Engineer: The target is the translesion error-prone DNA polymerase V autoproteolytic subunit from Xanthomonadaceae.

Target sequence: MNMRVACGFPSPAEDFQSGPMSLTDLVVRNPTATFYATAEGESMEGFDIHDGDTLVLDRSIDAQDGDICLVVWDGGLLVKQLYARQGTVRLLSGHPDHPPIELGDGEELHVWGVVTWSFRKHFKRKA

Starting minibinder: QSNEPVLLEEAELKKGARAYIYEQGDQIMVVVVSKGSVMIVLFADPDVEAQYEEAKELVEALQQ

Here is the predicted structure of the unmutated complex.
């Protein structure tokens, strides 16, 4: 079953040789920099990312304004949209109940990876 | 066959959260448990040693 946390499946090297494209071929650009995480909560619903979604992240991508990122913040992992304009940095949730996090003087932004894809499993019965 | 996860490391994080590094076959898994949430992280790199090094770096970042 490939709709929980996607990991280490078909080899990308076989992707585009006139055969069917595998999911790994579609979402993994650089395996050594790619990892997956589960999304938690409703704070990212404004970006159509919902509780339990599997996220694909790429650490080889330099985060830019507007990117959805997994960030290390206050001892935790958060999924946020980066706002980085004119020297102002904020971490946005895209949900009105979750206000922006403002980075103040002396606070460093630690982006762990840029979110490139999200997947949602709909079939939940076991077996 | 099914491989049971083996706990490799457990780390205390800020605010009572914890991180666990598991190995199952050729896959490293990081589980971050905090009050009211669990985040699971997996790696696409096929090299298990590289996955483990990345997992340790992630846990260290979370402890800062």

Analyst: All structures and binding outcomes here are computed, with no experiment behind them.

Engineer: What does Asp45→Glu/Gln63→Glu do? The binder's Asp45 has a backbone hydrogen bond to target Pro31 and rests on Thr32; its Gln63 makes no lasting contact.

Analyst: Predicted binding is weaker. Glu45 keeps those contacts, but binder Met39 loses target Leu70, and binder Ile40 loses a hydrogen bond to target Thr38, for no obvious reason. The starting design remains the template.

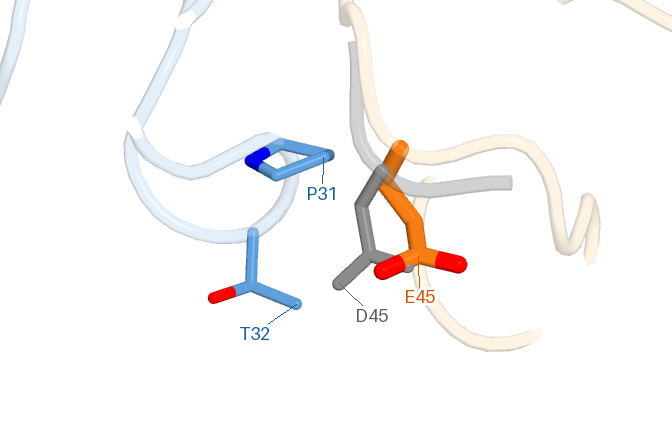
Asp45→Glu beside Pro31 and Thr32, with the old side chain gray, the new orange and target residues blue. Each close-up shows one of several predicted models, with close polar atoms joined by dashes; a bond that most other predictions lack is treated as absent in the text.

Engineer: And Lys15→Arg/Glu54→Arg/Leu58→His? Lys15 and Glu54 form salt bridges with the target's Asp74 and Arg59, while Leu58 lies against its Leu77 and Trp112.

Analyst: This variant is predicted to bind far worse, with no reliable placement. Arg54 may repel target Arg59, and polar histidine may suit the hydrophobic patch poorly.

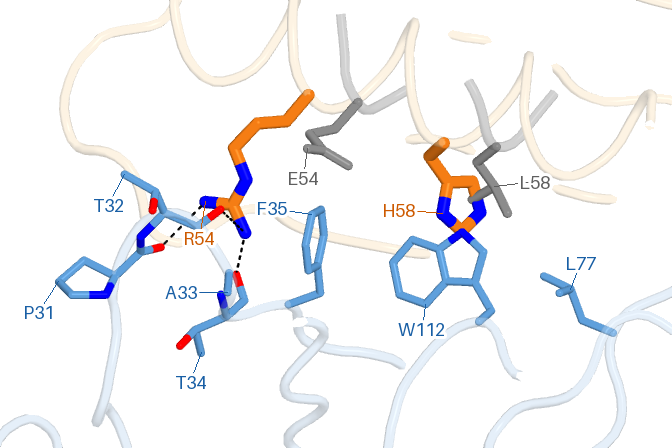
Glu54→Arg and Leu58→His with target Phe35, Leu77 and Trp112.

Engineer: What about Ser37→Arg/Asp45→Lys/Leu62→Phe? Ser37 grazes target Glu40, Asp45 meets target Pro31 and Thr32, and Leu62 covers target Gly76 and Leu77.

Analyst: Predicted binding is much weaker, and the arrangement is uncertain. A bulky ring at 62 or the reversed charge at 45 could be responsible.

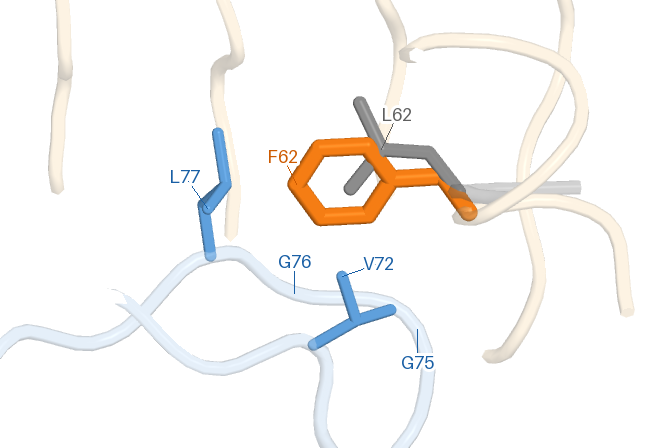
Leu62→Phe near target Val72, Gly76 and Leu77.

Engineer: Lys14 touches target Gly75, beside Lys15's bridge to target Asp74. How does Lys14→Gln/Lys15→Glu fare?

Analyst: It is predicted to bind worse, without a dependable pose. Removing both positive charges and adding an acid probably sits badly with target Asp74.

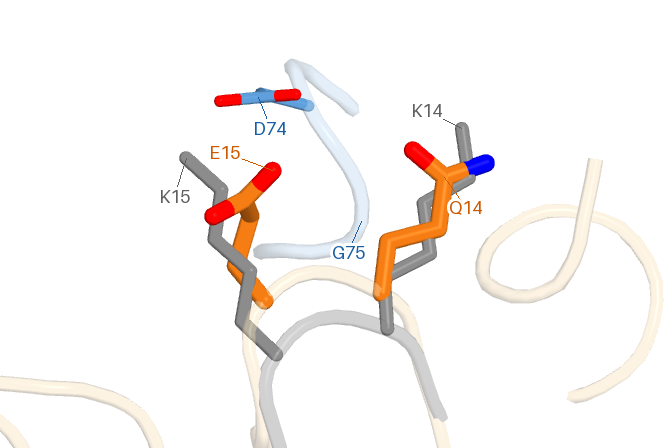
Lys14→Gln and Lys15→Glu by target Asp74 and Gly75.

Engineer: Take Ser37→Arg/Glu57→Gly. Ser37 only brushes the target's Glu40, and Glu57 its Arg59 and Trp112.

Analyst: Predicted binding is about unchanged, so the template stays. Arg37 leans on target Glu40 and binder Lys35 bridges to target Asp74, while Gly57 and binder Lys14 lose contact. Gains and losses may cancel.

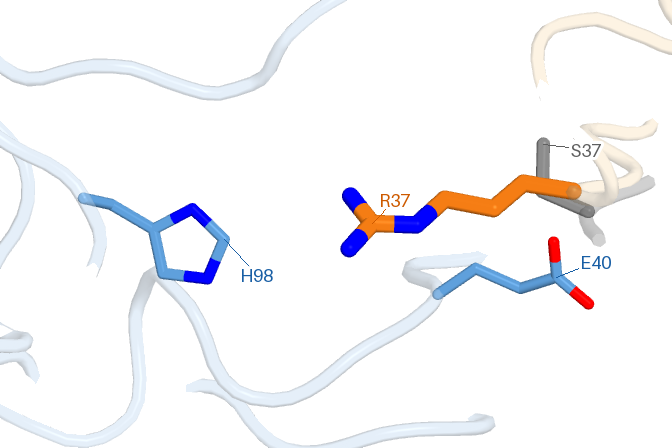
Ser37→Arg with target Glu40 and His98.

Engineer: And Lys14→Glu/Lys15→Gln, at the lysines facing target Gly75 and Asp74?

Analyst: The variant is predicted to bind worse. Gln15 hydrogen-bonds to target Asp74, but the salt bridge is gone, and Glu14 brings a like charge close, probably causing repulsion.

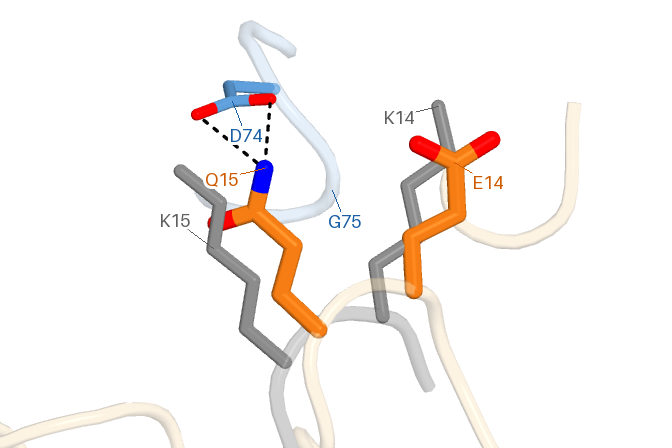
Lys14→Glu and Lys15→Gln beside target Asp74 and Gly75.

Engineer: What of Met39→Gln/Ala61→Val? Met39 nestles against the target's Ala37, Leu70 and Leu77; Ala61 skims its Val72, His110 and Trp112.

Analyst: Weaker binding is predicted. Val61 gains packing against target Val72 and His110, but Gln39 keeps only target Leu77, hydrogen-bonding to its backbone. Binder Val38 and Leu58 also lose contacts. An amide likely fills this greasy site less well than methionine.

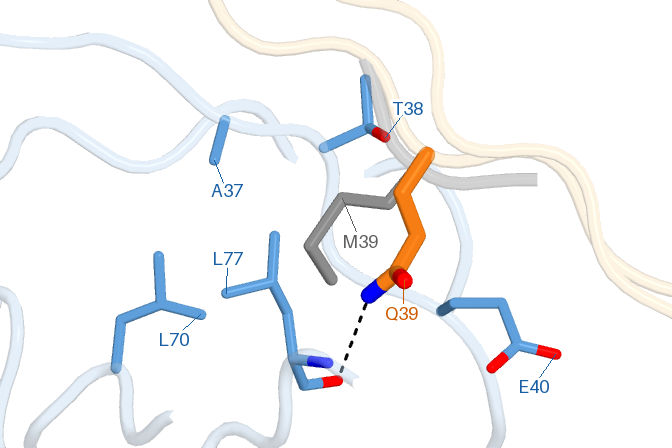
Met39→Gln among target Ala37, Leu70 and Leu77.

Engineer: How about Leu13→Lys/Ser37→Ala? These residues hardly reach target Gly75 and Glu40, respectively.

Analyst: Predicted binding is weaker, with no clear docking position. Such marginal contacts don't explain it.

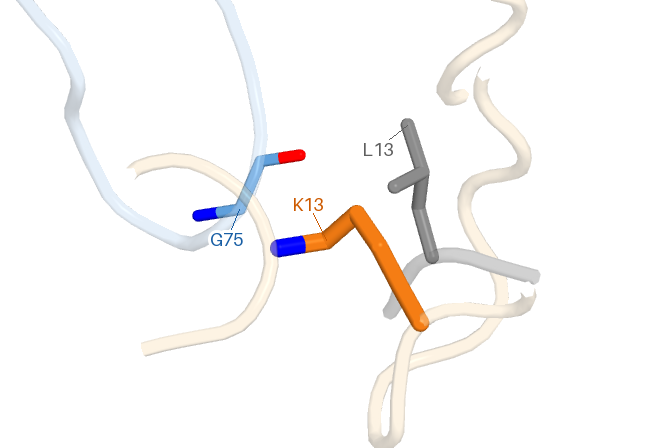
Leu13→Lys near target Gly75.

Engineer: What happens with Leu42→Trp/Asp45→Glu? Leu42 pairs its backbone with target Tyr36 and packs against it; Asp45 sits at target Pro31 and Thr32.

Analyst: This variant is predicted to bind far better and becomes the template. Trp42 keeps the pairing and spreads over the target's Tyr36, Ala37, Thr38 and Thr54, while Glu45 repeats aspartate's contacts. The broad indole plausibly buries more surface, though neither mutation appears alone.

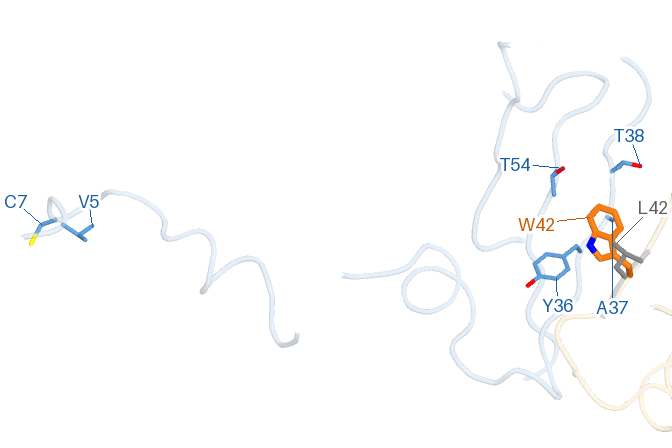
Leu42→Trp with target Tyr36, Ala37, Thr38 and Thr54.

Engineer: And Gly25→Glu/Lys35→Arg/Ala50→Lys? None of these binder residues consistently touches the target.

Analyst: Predicted binding is stronger, and all three carry forward into the template. The new side chains make no lasting contact either, so the interface offers no explanation.

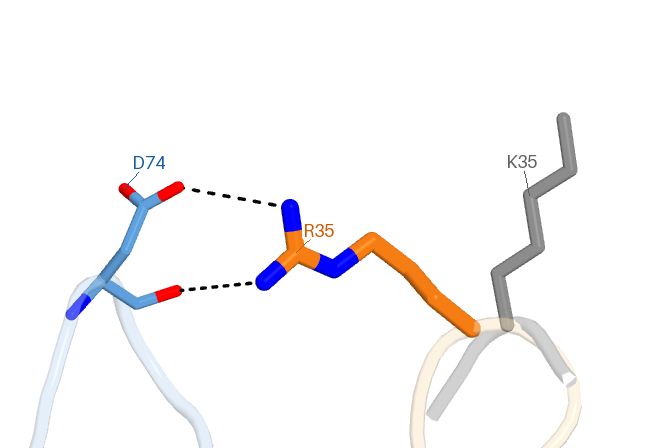
Lys35→Arg with target Asp74.

Engineer: Consider Arg35→His/Ile40→Tyr. Arg35 has no regular partner, and Ile40 hydrogen-bonds through its backbone to target Thr38.

Analyst: It is predicted to bind about equally well, leaving the template in place. His35 stays free. Tyr40 keeps the backbone pairing, lies on target Thr38 and Glu40, and hydrogen-bonds to the latter. Perhaps the backbone matters most here.

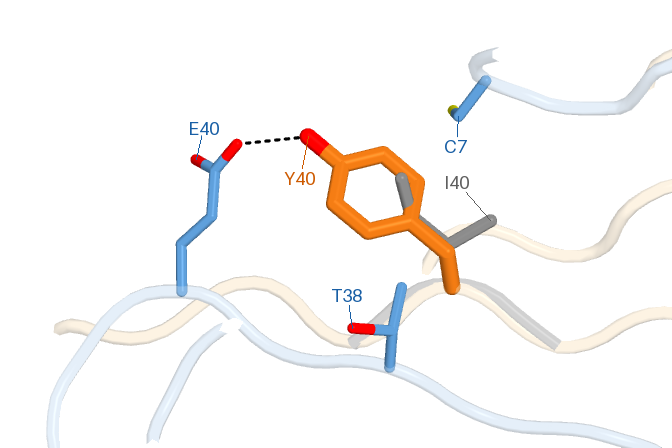
Ile40→Tyr near target Thr38 and Glu40, with the old binder laid onto the new pose.

Engineer: What about Met39→Leu/Val41→Phe? Met39 contacts the target's Ala37, Leu70 and Leu77, and Val41 its Phe35.

Analyst: Predicted binding is far weaker, and no trustworthy pose emerges. Both replacements are hydrophobic, so shape is the likely problem: leucine branches where methionine flexes, and phenylalanine needs more room than valine.

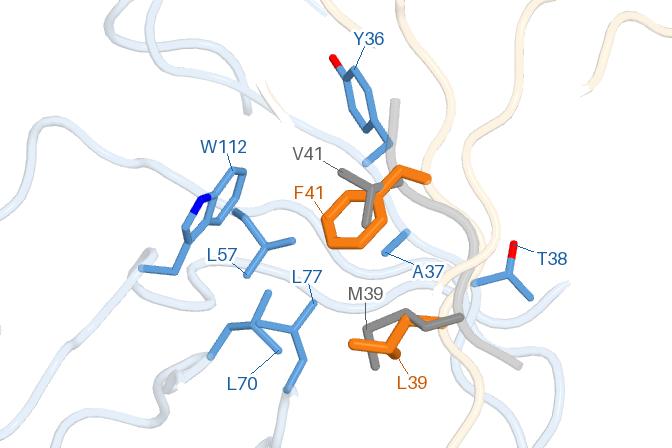
Met39→Leu and Val41→Phe facing target Ala37, Leu70, Leu77 and Trp112.

Engineer: And Lys15→Tyr/Glu45→Asp? Lys15 lies against and bridges to target Asp74; Glu45 meets target Pro31 and Thr32.

Analyst: Predicted binding holds level, and the template stands. Tyr15 packs against and hydrogen-bonds to target Asp74, apparently substituting for the bridge. Asp45 keeps the same contacts, suggesting either acid serves.

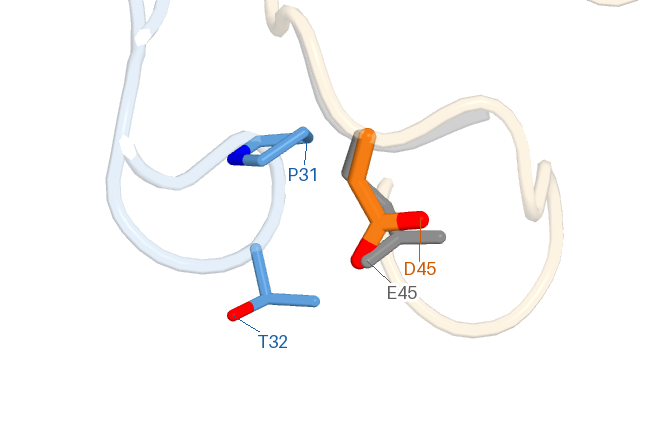
Glu45→Asp beside target Pro31 and Thr32.

Engineer: How does Val38→Ala/Leu62→Tyr do? Val38's backbone bonds to the target's Glu40, and Leu62 now covers its Val72, Gly76 and Leu77.

Analyst: The variant is predicted to bind much worse. Ala38 loses the bond, Tyr62 trades target Val72 for Gly75, and binder Glu57 leaves target Trp112. As with phenylalanine, a ring at 62 may fit badly, although neither is isolated.

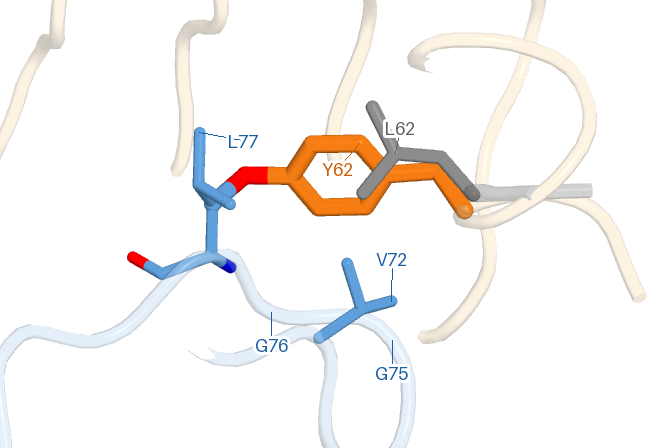
Leu62→Tyr by target Val72, Gly75, Gly76 and Leu77.

Engineer: What does Ala44→Phe/Glu54→Lys do? Ala44 tucks among the target's Val28, Pro31, Thr34 and Tyr36, pairing backbones with Thr34. Glu54 bridges to target Arg59.

Analyst: Predicted binding weakens. Phe44 adds target Thr24, but Lys54 swaps the bridge for a bond to target Thr32's backbone. Binder Glu45 loses its backbone bond, and binder Lys14 its contact. Charge reversal, crowding or both may be the cause.

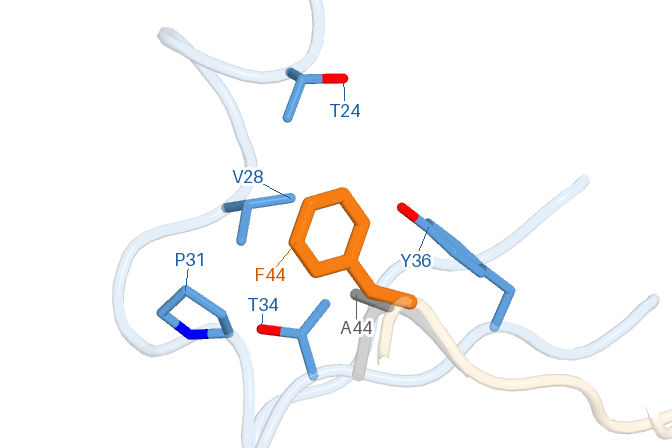
Ala44→Phe amid target Thr24, Val28, Pro31, Thr34 and Tyr36.

Engineer: And Ala44→Gly/Ala61→Val? Ala44 occupies that same niche, and Ala61 now rests on target Trp112.

Analyst: Far weaker binding is predicted. Gly44 keeps the backbone bond but none of the packing, Val61 shifts to target Val72 and His110, and binder Glu54 loses its bridge. Alanine's methyl at 44 probably fills useful space, though Val61 may share the blame.

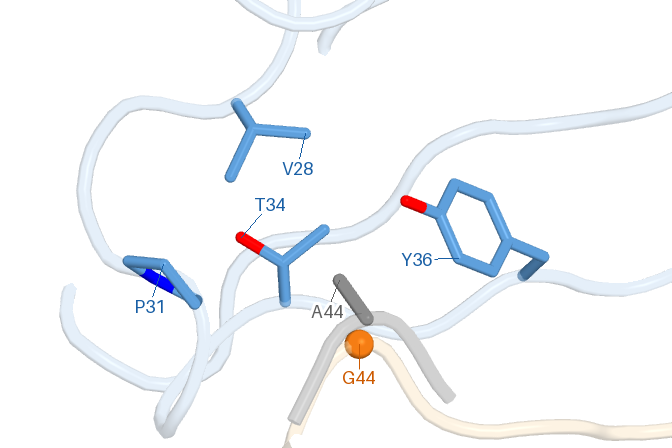
Ala44→Gly with target Val28, Pro31, Thr34 and Tyr36.

Engineer: What of Arg35→Ala/Phe43→Leu? Arg35 lacks a steady partner, while Phe43 lies against target Phe35.

Analyst: It is predicted to bind far worse. Ala35 stays unengaged. Leu43 still touches target Phe35, as binder Glu54 now does, but binder Glu57 loses target Trp112. Lost ring-to-ring packing could matter, as could an indirect effect at 35.

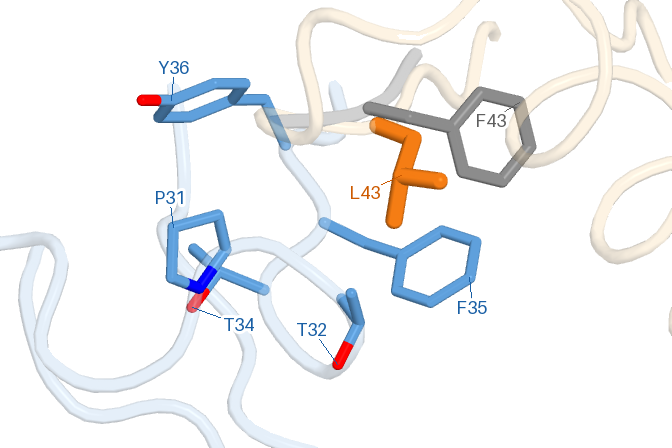
Phe43→Leu beside target Phe35.

Engineer: How about Ala44→Pro/Glu57→Ala? Ala44 pairs with target Thr34 in its niche; Glu57 now bridges to target Arg59 and lies on Trp112.

Analyst: Predicted binding is much weaker. Pro44 touches only target Thr34 and Tyr36, and Ala57 loses the bridge and most packing. Proline has no backbone NH to donate, which likely disrupts the pairing: binder residues 40, 44 and 45 all lose hydrogen bonds.

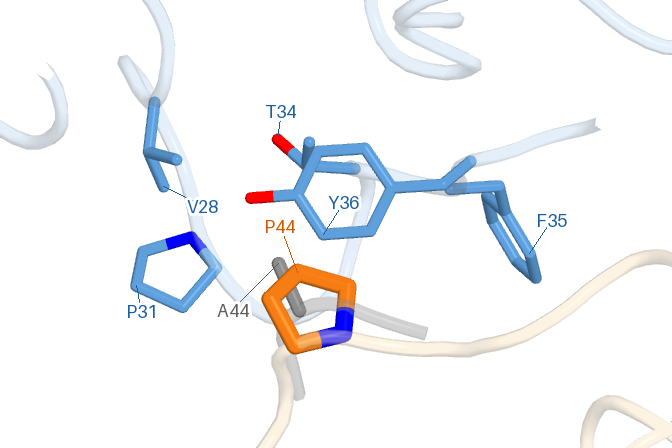
Ala44→Pro near target Val28, Pro31, Thr34 and Tyr36.

Engineer: And Val38→Ala/Ala44→Pro/Leu58→Arg? Val38 bonds to the target's Glu40, Ala44 pairs with its Thr34, and Leu58 covers its Leu77 and Trp112.

Analyst: This variant is predicted to bind far worse. The same backbone bonds vanish, along with the one from 38. Arg58 leaves target Leu77 and lies against target Phe35, Trp112 and the like-charged Arg59. Broken pairing and repulsion probably combine.

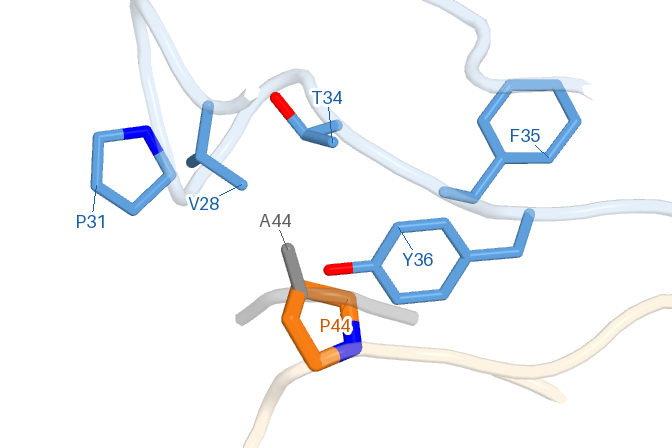
Ala44→Pro with target Thr34, Phe35 and Tyr36.

Engineer: Which design comes out best?

Analyst: The template carrying Gly25→Glu/Lys35→Arg/Leu42→Trp/Asp45→Glu/Ala50→Lys. It is predicted to bind far better than the start, with a confidently modelled interface.

Final sequence: QSNEPVLLEEAELKKGARAYIYEQEDQIMVVVVSRGSVMIVWFAEPDVEKQYEEAKELVEALQQ

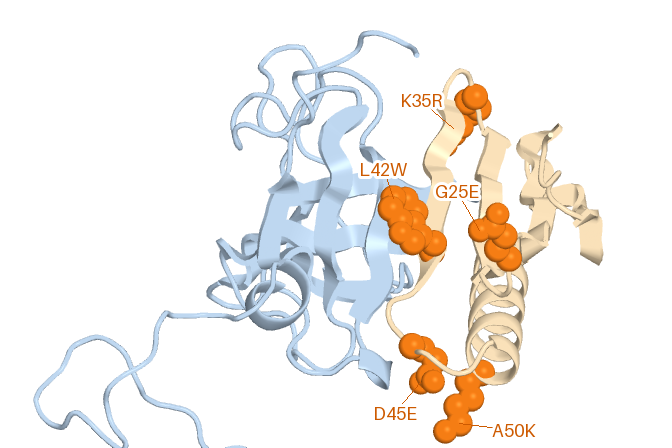
The final complex, with the target pale blue, the binder pale orange and the changed side chains as orange spheres.

Engineer: So what does this target want?

Analyst: The predictions favor a binder whose residues 38 to 45 run along the target's Pro31 to Glu40, with backbone hydrogen bonds intact. That stretch does best with flexible, hydrophobic Met39, compact Val41, broad Trp42, aromatic Phe43 and small Ala44. Position 40 tolerates tyrosine, and 45 either acid.

On the binder's helix, they favor Leu58, Ala61 and Leu62 against the target's Val72, Leu77 and Trp112, with acids at 54 and 57 facing its Arg59. Target Asp74 is suited by lysine or tyrosine at binder position 15.

They disfavor proline or glycine at 44, polar residues at 39 or 58, rings at 41 or 62, positive charge near target Arg59 and acids near target Asp74. Because every variant combines mutations, each single-position preference remains an inference.